# Designing a nanobody against a YCII-related protein

The target is a YCII-related domain-containing protein from unclassified Gemmatimonadota.

Target sequence: MLYVVLNHYTQPLAAVDAVRAKHLEYLERYAREGVFYAWARRDPPIGGVIVALVPDRATLEAILAQDPYIRAGVARAELVEFHAANVRGALRT

Starting nanobody, numbered sequentially along the chain: QLQLVESGGGLVQAGGSMRLSCAASRNFRKFIVGWHRQAPGKQRELVAKIFNRLTSYADSVKGRFTISRDNTKNTVYLQMNSLKVEDTAVYYCAAFDLPAGEKYWGQGTQVTVSS

The two are predicted to dock like this:
């Protein structure tokens, strides 16, 4: 199943940025395994977005619990599930 | 900790078939499981992987190799058909724990394809 993860920053940007290097390393680790496919900081920088492919919501929740932003309490995640109606390339399910 | 044990390797003639098995020490349904291979003097390369019902293959093995999973036996298989001398390598099973973000490797099994 495909998900969009909307991260909402719950602390000032400076506090978020203090954790950003660890967050990017976390994202890369899961990207290398084909779990995370795209990510970006939102504009304006009130949060971020992650595109994920996982078997179910509970698995994604467990993966997100390891996110340094979530562990540090500088962001909270909102999950939007996609049904695979129109998917191209590596994101096809 | 997860332990992975590969089996099924050996000597086979070109054009032949062989099935590799990767047995996991516990339930692995939340893992991405794959087969990698390393030929002498080459880097280890991904051959096939399976995640839930999603499979992918290296271009060099598409149409010849099939990865499959039996969750009741905690086992992943690699069916290798139409084997070529170029398929000669040590084959490794790997599993990535999705919740923990950790990767585990088996010890490898030798596959030798003779002409």
């Amino acid at each position: 199943m495909l998900y969009v993860v909307l991260n909402h920053y719950t602390q000032p940007l400076a506090a978020v940025d203090a954790v950003r290097a660890k967050h990017l390393e976390y994202l890369e680790r899961y990207a290398r395994e084909g779990v995370f496919y795209a990510w970006a900081r939102r504009d304006p920088p009130i949060g971020g977005v992650i595109v994920a492919l996982v078997p179910d919501r509970a698995t994604l929740e467990a993966i997100l619990a390891q996110d340094p932003y979530i562990r540090a309490g500088v962001a909270r995640a909102e999950l939007v599930e996609f049904h695979a109606a129109n998917v191209r390339g590596a994101l096809r399910t | 900790q997860l332990q992975l044990v590969e089996s099924g390797g050996g000597l086979v003639q070109a054009g032949g078939s062989m099935r590799l098995s990767c047995a996991a020490s516990r339930n692995f349904r939340k893992f991405i499981v794959g087969w990698h291979r390393q030929a002498p003097g080459k880097q280890r390369e991904l051959v096939a992987k399976i995640f839930n019902r999603l499979t992918s293959y290296a271009d060099s093995v598409k149409g010849r190799f099939t990865i499959s999973r039996d969750n009741t036996k905690n086992t992943v298989y690699l069916q290798m058909n139409s084997l070529k001398v170029e398929d000669t390598a040590v084959y490794y099973c790997a599993a990535f724990d999705l919740p923990a973000g950790e990767k585990y490797w088996g010890q490898g099994t030798q596959v030798t394809v003779s002409s």

All structures and binding outcomes here are computed predictions, not experimental measurements.

## Trial 1

The binder takes arginine in place of Lys103, a CDR3 residue that lies against target Glu33 and forms a salt bridge with it. For predicted binding, the swap is harmful, so the starting design remains the parent, the best design so far. The variant cannot be placed confidently on the target. Since the charge is preserved, side-chain shape may matter here.

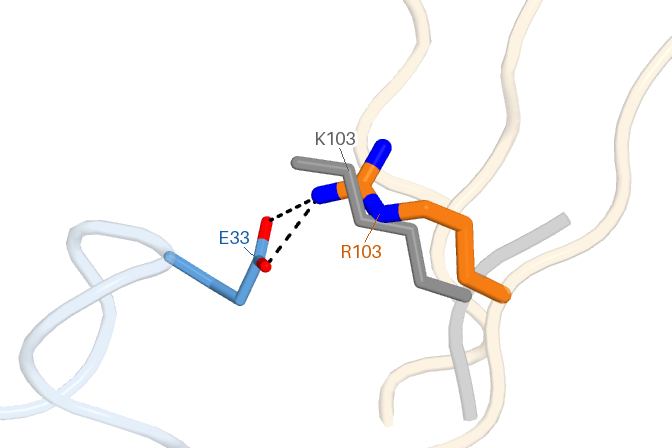
Arginine in place of binder Lys103 near target Glu33, with the old side chain gray, the new one orange and target residues blue. The close-ups each come from a single predicted structure, whose polar contacts are dashed; the text goes by what most predictions agree on, which may be fewer bonds.

## Trial 2

CDR1 takes isoleucine in place of Lys30, which grazes target Thr59, and threonine in place of Ile32, which rests on target Glu33. When these swaps enter the parent, predicted binding is weakened, and they are dropped. No reliable pose emerges to show which is responsible.

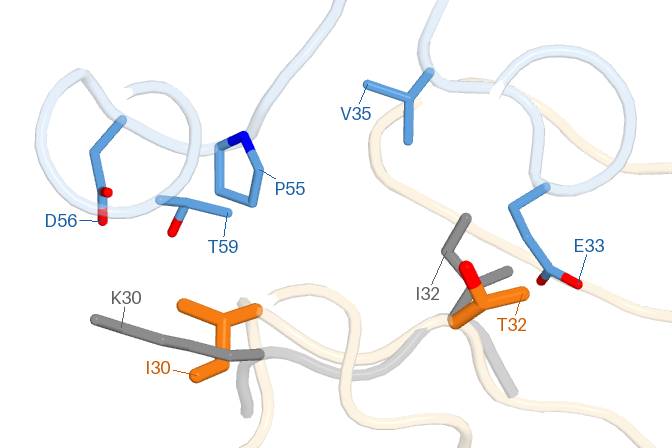
Isoleucine and threonine at binder positions 30 and 32, with target Glu33, Pro55 and Thr59.

## Trial 3

CDR3 takes leucine in place of Phe96, which contacts target Tyr30 and Glu33, and glutamate in place of Lys103, the salt-bridge partner of that Glu33. Against the parent, the computed outcome is negative for binding, and neither stays. The pose is uncertain; charge repulsion and the missing aromatic ring are both plausible causes.

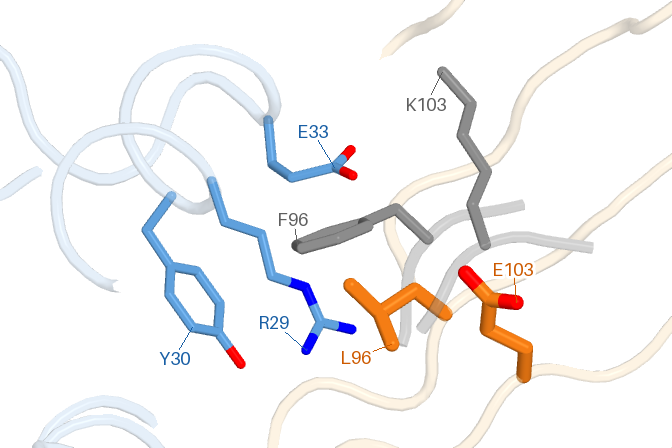
Leucine and glutamate at binder positions 96 and 103, with target Arg29, Tyr30 and Glu33.

## Trial 4

The binder takes valine in place of Ile32, beside target Glu33, and leucine in place of Phe51, which reaches from CDR2 to target Val54 and Pro55. For predicted binding, the pair is inconsequential, and the parent stands. Binder Val32 only brushes target Glu33, binder Lys103 stops packing there, and binder Leu51 retains just target Pro55. The lost packing apparently contributes little.

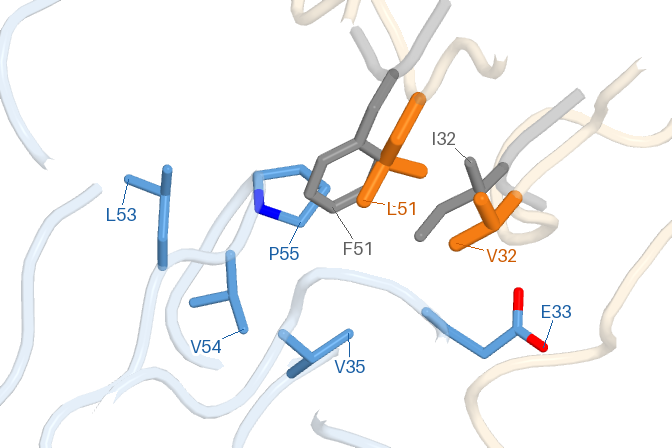
Valine and leucine at binder positions 32 and 51, with target Glu33, Val54 and Pro55.

## Trial 5

CDR3 takes arginine in place of Leu98 and phenylalanine in place of Ala100. The leucine nestles among target Val35, Thr59 and Ile63, and its backbone hydrogen-bonds to target Tyr30, which the alanine grazes. With these swaps, modelled binding is weakened, so both are discarded. There is no dependable pose, but a charge probably suits the leucine's largely nonpolar site poorly.

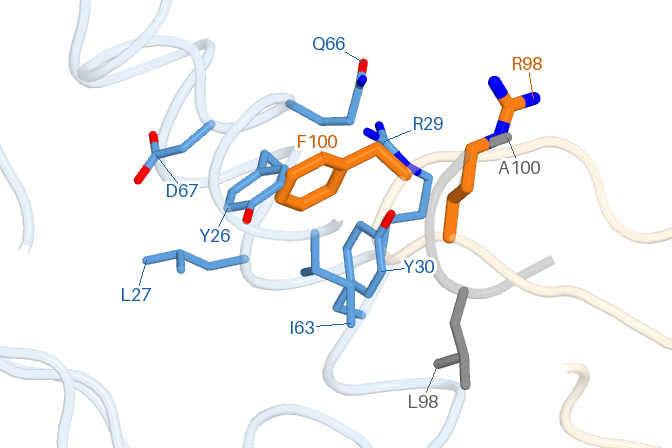
Arginine and phenylalanine at binder positions 98 and 100, overlaid on the parent's pose near target Tyr30 and Ile63.

## Trial 6

The binder takes arginine in place of Leu54, a CDR2 residue touching target Leu53, and serine in place of Ala100, which skims target Tyr30. The computed outcome is positive for binding, and this variant becomes the parent. Binder Arg54 keeps target Leu53 and also reaches target Thr93, while binder Ser100 remains marginal. Arginine's longer reach may explain the gain, although the swaps are not tested separately.

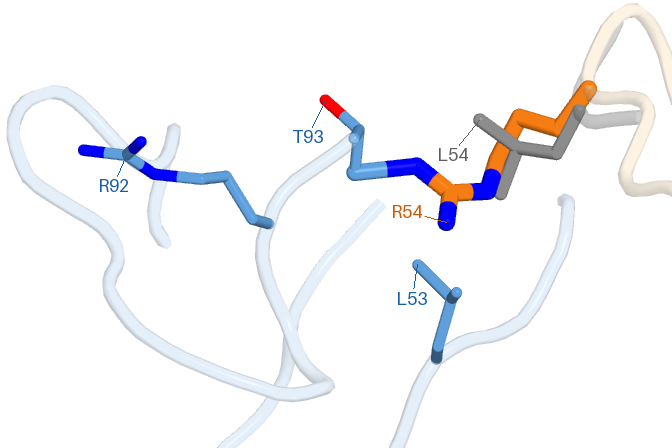
Arginine in place of binder Leu54, with target Leu53, Arg92 and Thr93.

## Trial 7

The binder takes leucine in place of Phe28, a CDR1 residue without lasting target contact, and leucine in place of Phe51, which lies on target Val54 and Pro55. For predicted binding, the pair is beneficial, and both carry forward. Binder Leu28 still makes no consistent contact, and binder Leu51 touches only target Pro55. These contacts do not explain the gain.

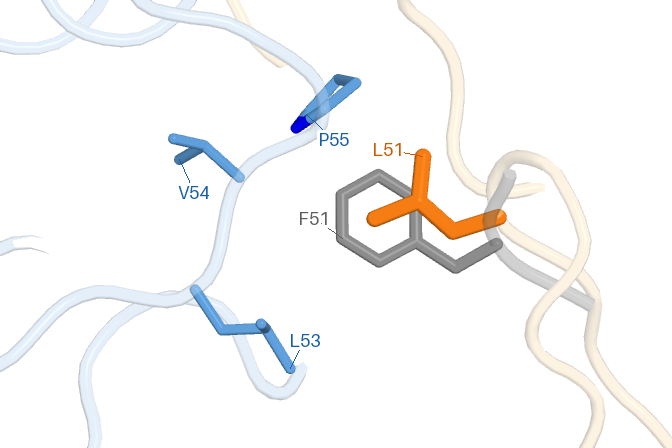
Leucine in place of binder Phe51, with target Leu53, Val54 and Pro55.

## Trial 8

CDR3 takes isoleucine in place of Phe96, which rests on target Tyr30 and Glu33, and tryptophan in place of Ser100, at the edge of that tyrosine. When they enter the parent, predicted binding is greatly weakened, and neither is kept. The pose is unresolved; losing a ring at one site or adding bulk at the other could spoil the fit.

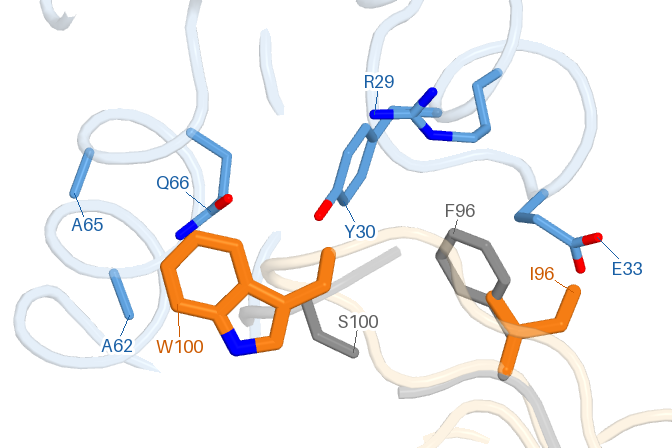
Isoleucine and tryptophan at binder positions 96 and 100, overlaid on the parent's pose near target Tyr30, Glu33 and Gln66.

## Trial 9

CDR1 takes only threonine in place of Ile32, which leans on target Glu33. The computed outcome is positive for binding, giving a new parent. Binder Thr32 preserves that packing and adds a hydrogen bond to the glutamate's backbone. Binder Lys49 gains a hydrogen bond to the backbone of target Arg32, binder Pro99 meets target Thr59, and binder Leu51 leaves target Pro55. Threonine likely helps because it branches like isoleucine but supplies a hydroxyl, which valine lacks. Its showing in trial 2 suggests that the benefit depends on the surrounding sequence.

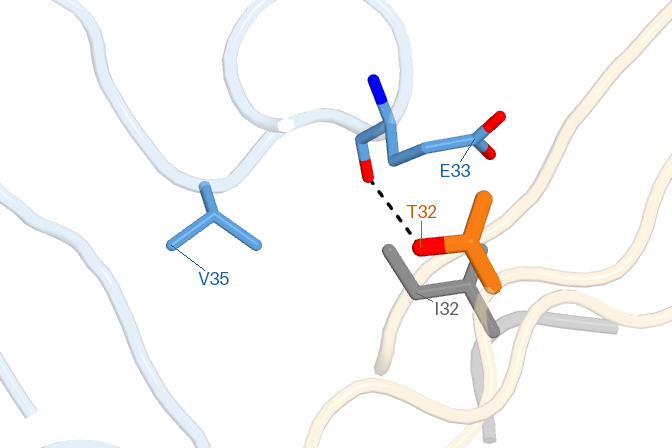
Threonine in place of binder Ile32, with target Glu33 and Val35.

## Trial 10

CDR3 takes phenylalanine in place of Leu98, now seated among target Val35, Pro55, Thr59 and Ile63, and tyrosine in place of Gly101, whose backbone hydrogen-bonds to target Arg29 and Tyr30. For predicted binding, the pair is very harmful and is rejected. No trustworthy pose results, perhaps because the rings crowd a closely fitted loop.

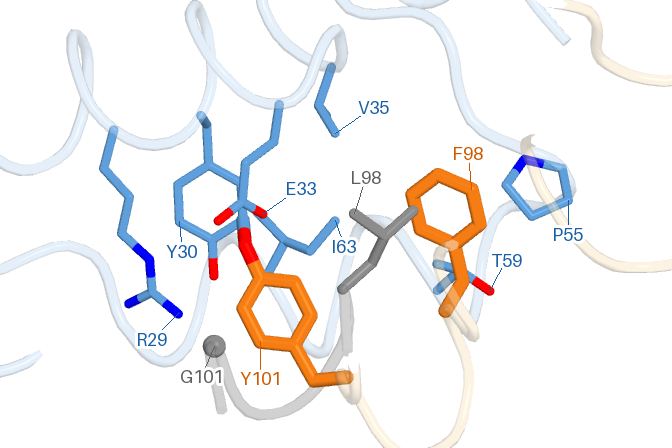
Phenylalanine and tyrosine at binder positions 98 and 101, with target Arg29, Tyr30, Val35 and Ile63.

## Trial 11

The binder takes phenylalanine in place of its own Arg29, which salt-bridges from CDR1 to target Asp56, and aspartate in place of Phe96, which contacts target Arg29, Tyr30 and Glu33. With both introduced, modelled binding is sharply weakened, and the parent stands. Placement is uncertain, but removing the salt bridge or setting an acid beside target Glu33 could be costly.

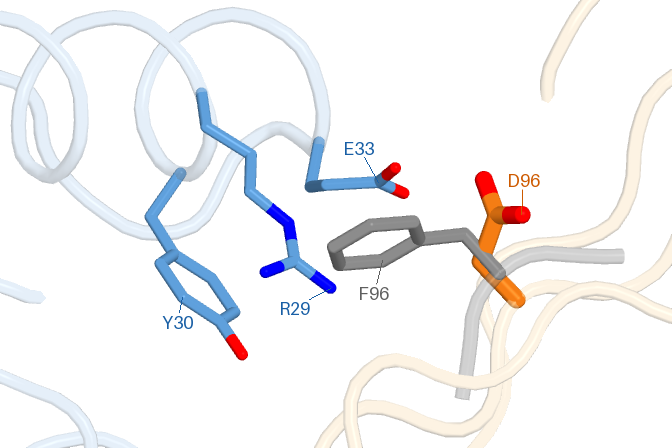
Aspartate in place of binder Phe96, with target Arg29, Tyr30 and Glu33.

## Trial 12

The binder takes tryptophan in place of Arg54 and methionine in place of Phe96. The arginine touches target Leu53 and Thr93 and hydrogen-bonds to the backbone of target Arg92; the phenylalanine covers target Arg29, Tyr30 and Glu33. The computed outcome is negative for binding, so neither stays.

Binder Trp54 shifts to target Glu33, Gly34 and Tyr37, hydrogen-bonding to the last, while binder Met96 keeps the ring's partners. Among other rearrangements, target Glu33 trades its salt bridge with binder Lys103 for one with binder Lys49, and binder Gly101 loses its bond to target Tyr30. The new contacts apparently fail to repay those lost.

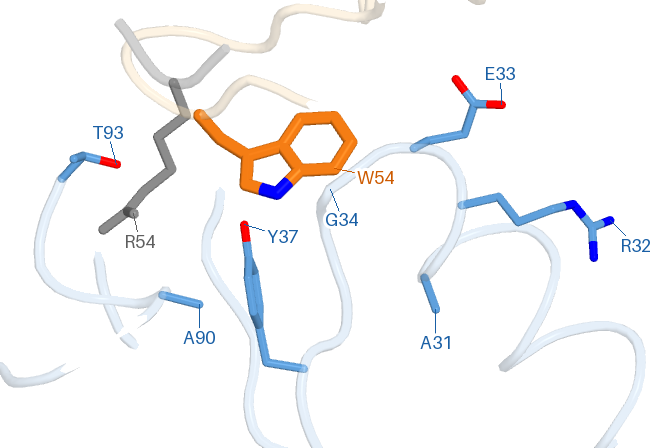
Tryptophan in place of binder Arg54, with target Glu33, Gly34 and Tyr37.

## Trial 13

The binder takes arginine in place of Thr32, which hydrogen-bonds to the backbone of target Glu33, and asparagine in place of Pro99, a CDR3 residue against target Thr59. For predicted binding, the pair is severely harmful and is discarded. The pose is unreliable; arginine may be too long here, or the loop may need proline's rigidity.

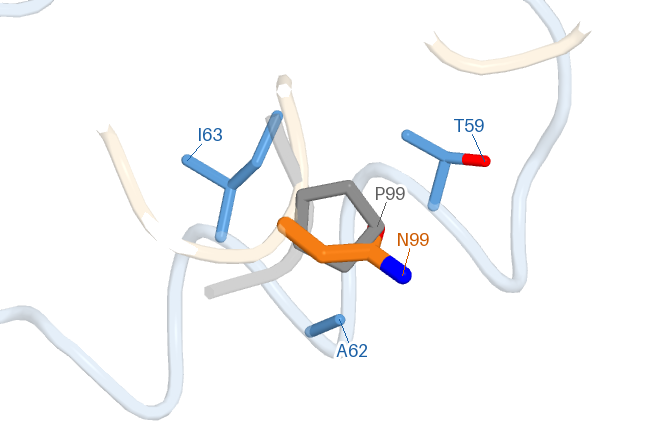
Asparagine in place of binder Pro99, with target Thr59, Ala62 and Ile63.

## Trial 14

CDR2 takes glutamate in place of Asn52, which lightly touches target Val54 and Pro55. When this swap enters the parent, predicted binding is essentially unchanged, and it is not adopted. Binder Glu52 does settle against target Pro55, so a closer contact need not bring a gain.

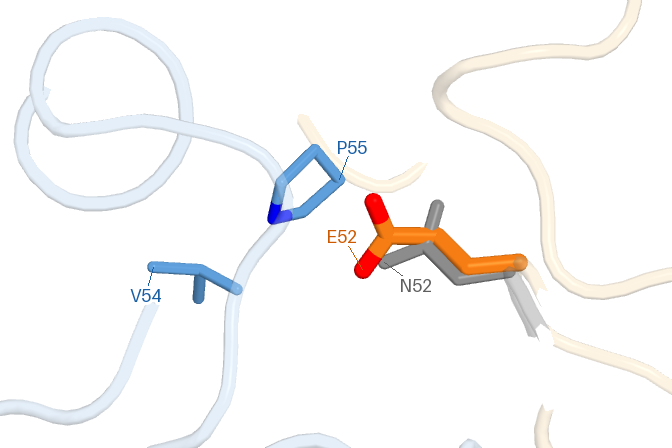
Glutamate in place of binder Asn52, with target Val54 and Pro55.

## Trial 15

CDR2 takes glutamate in place of Lys49 and threonine in place of Arg54. The old residues hydrogen-bond to the backbones of target Arg32 and Arg92, respectively. The computed outcome is strongly negative for binding, and the parent stays. No clear pose emerges, but glutamate cannot donate lysine's hydrogen bond, and threonine probably falls short of arginine's partners.

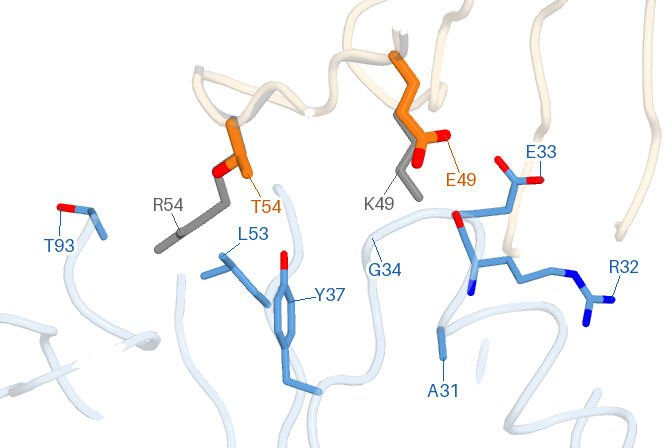
Glutamate and threonine at binder positions 49 and 54, overlaid on the parent's pose near target Arg32, Glu33 and Leu53.

## Trial 16

The binder takes alanine in place of Lys49, which bonds to the backbone of target Arg32, and arginine in place of Phe96, which lies across target Arg29, Tyr30 and Glu33. For predicted binding, the pair is very harmful and is dropped. With the pose in doubt, both the missing donor and the exchange of a ring for a charge are suspects.

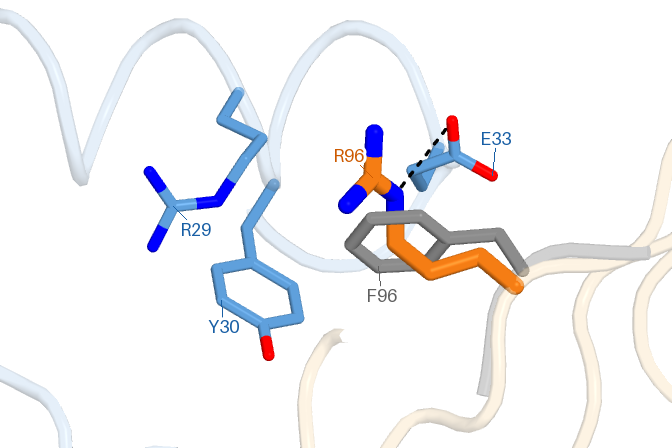
Arginine in place of binder Phe96, with target Arg29, Tyr30 and Glu33.

## Trial 17

The binder takes isoleucine in place of Lys30, which skims target Asp56 and Thr59, and glutamate in place of Asn52, which skims target Val54 and Pro55. When both enter the parent, predicted binding is improved, and they are kept. Each new side chain rests against target Pro55. Because the glutamate alone is neutral in trial 14, the isoleucine makes the difference, perhaps through nonpolar contact with the proline ring. It may need its present neighbours, since it also belongs to the unfavorable pair in trial 2.

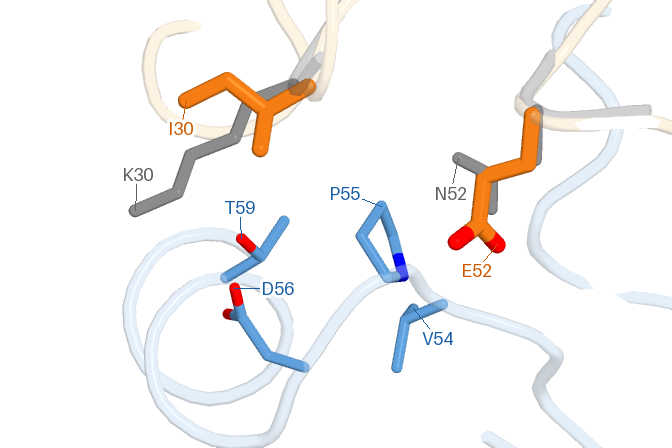
Isoleucine and glutamate at binder positions 30 and 52, with target Val54, Pro55, Asp56 and Thr59.

## Trial 18

CDR3 takes tyrosine in place of Phe96, which contacts target Arg29, Tyr30 and Glu33, and threonine in place of Asp97, which grazes target Tyr30. The computed outcome is strongly negative for binding, and the parent is retained. No convincing pose is found. The added hydroxyl may not fit, or the aspartate may help shape the loop.

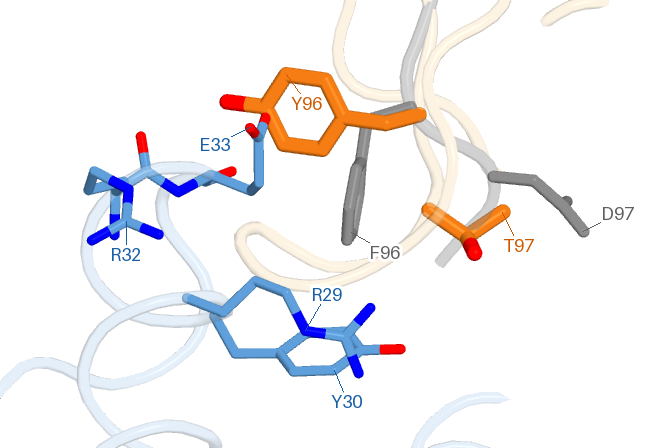
Tyrosine and threonine at binder positions 96 and 97, overlaid on the parent's pose near target Arg29, Tyr30 and Glu33.

## What this target wants

The best design comes from trial 17 and is predicted to bind far better than the start. It carries Leu28, Ile30, Thr32, Leu51, Glu52, Arg54 and Ser100.

Final sequence: QLQLVESGGGLVQAGGSMRLSCAASRNLRIFTVGWHRQAPGKQRELVAKILERRTSYADSVKGRFTISRDNTKNTVYLQMNSLKVEDTAVYYCAAFDLPSGEKYWGQGTQVTVSS

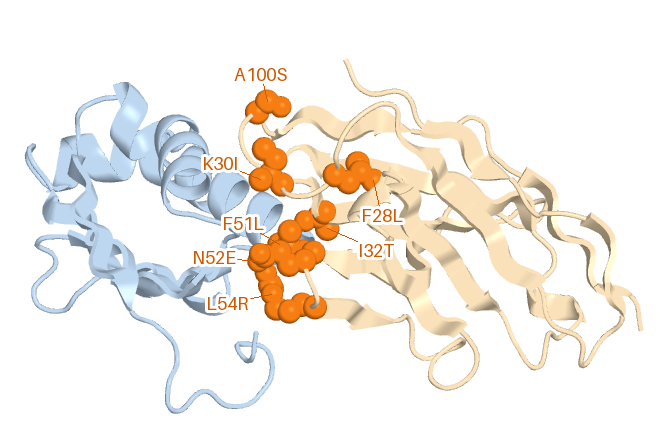
The final complex, with the target pale blue, the binder pale orange and side chains that differ from the start as orange spheres.

The predictions favor preserving CDR3's fit against the target's helices. Binder Phe96 lays a ring over target Arg29, Tyr30 and Glu33, binder Leu98 occupies the patch around target Val35 and Ile63, and binder Pro99 meets target Thr59 and Ala62. Binder Gly101 contributes backbone hydrogen bonds, and binder Lys103 pairs with target Glu33.

Elsewhere, they favor donors that reach the target's backbone: binder Thr32, Lys49 and Arg54, the last now bonding to the backbone of target Gly34 and also to target Tyr37. Binder Arg29 supplies a positive charge for target Asp56, and nonpolar binder Ile30 joins Glu52 against target Pro55.

The predictions discourage bulk or charge at binder position 98, losing those donors, and even arginine in place of Lys103. Every variant lacking binder Phe96 is also predicted to bind worse, although each carries a second swap that may share the blame.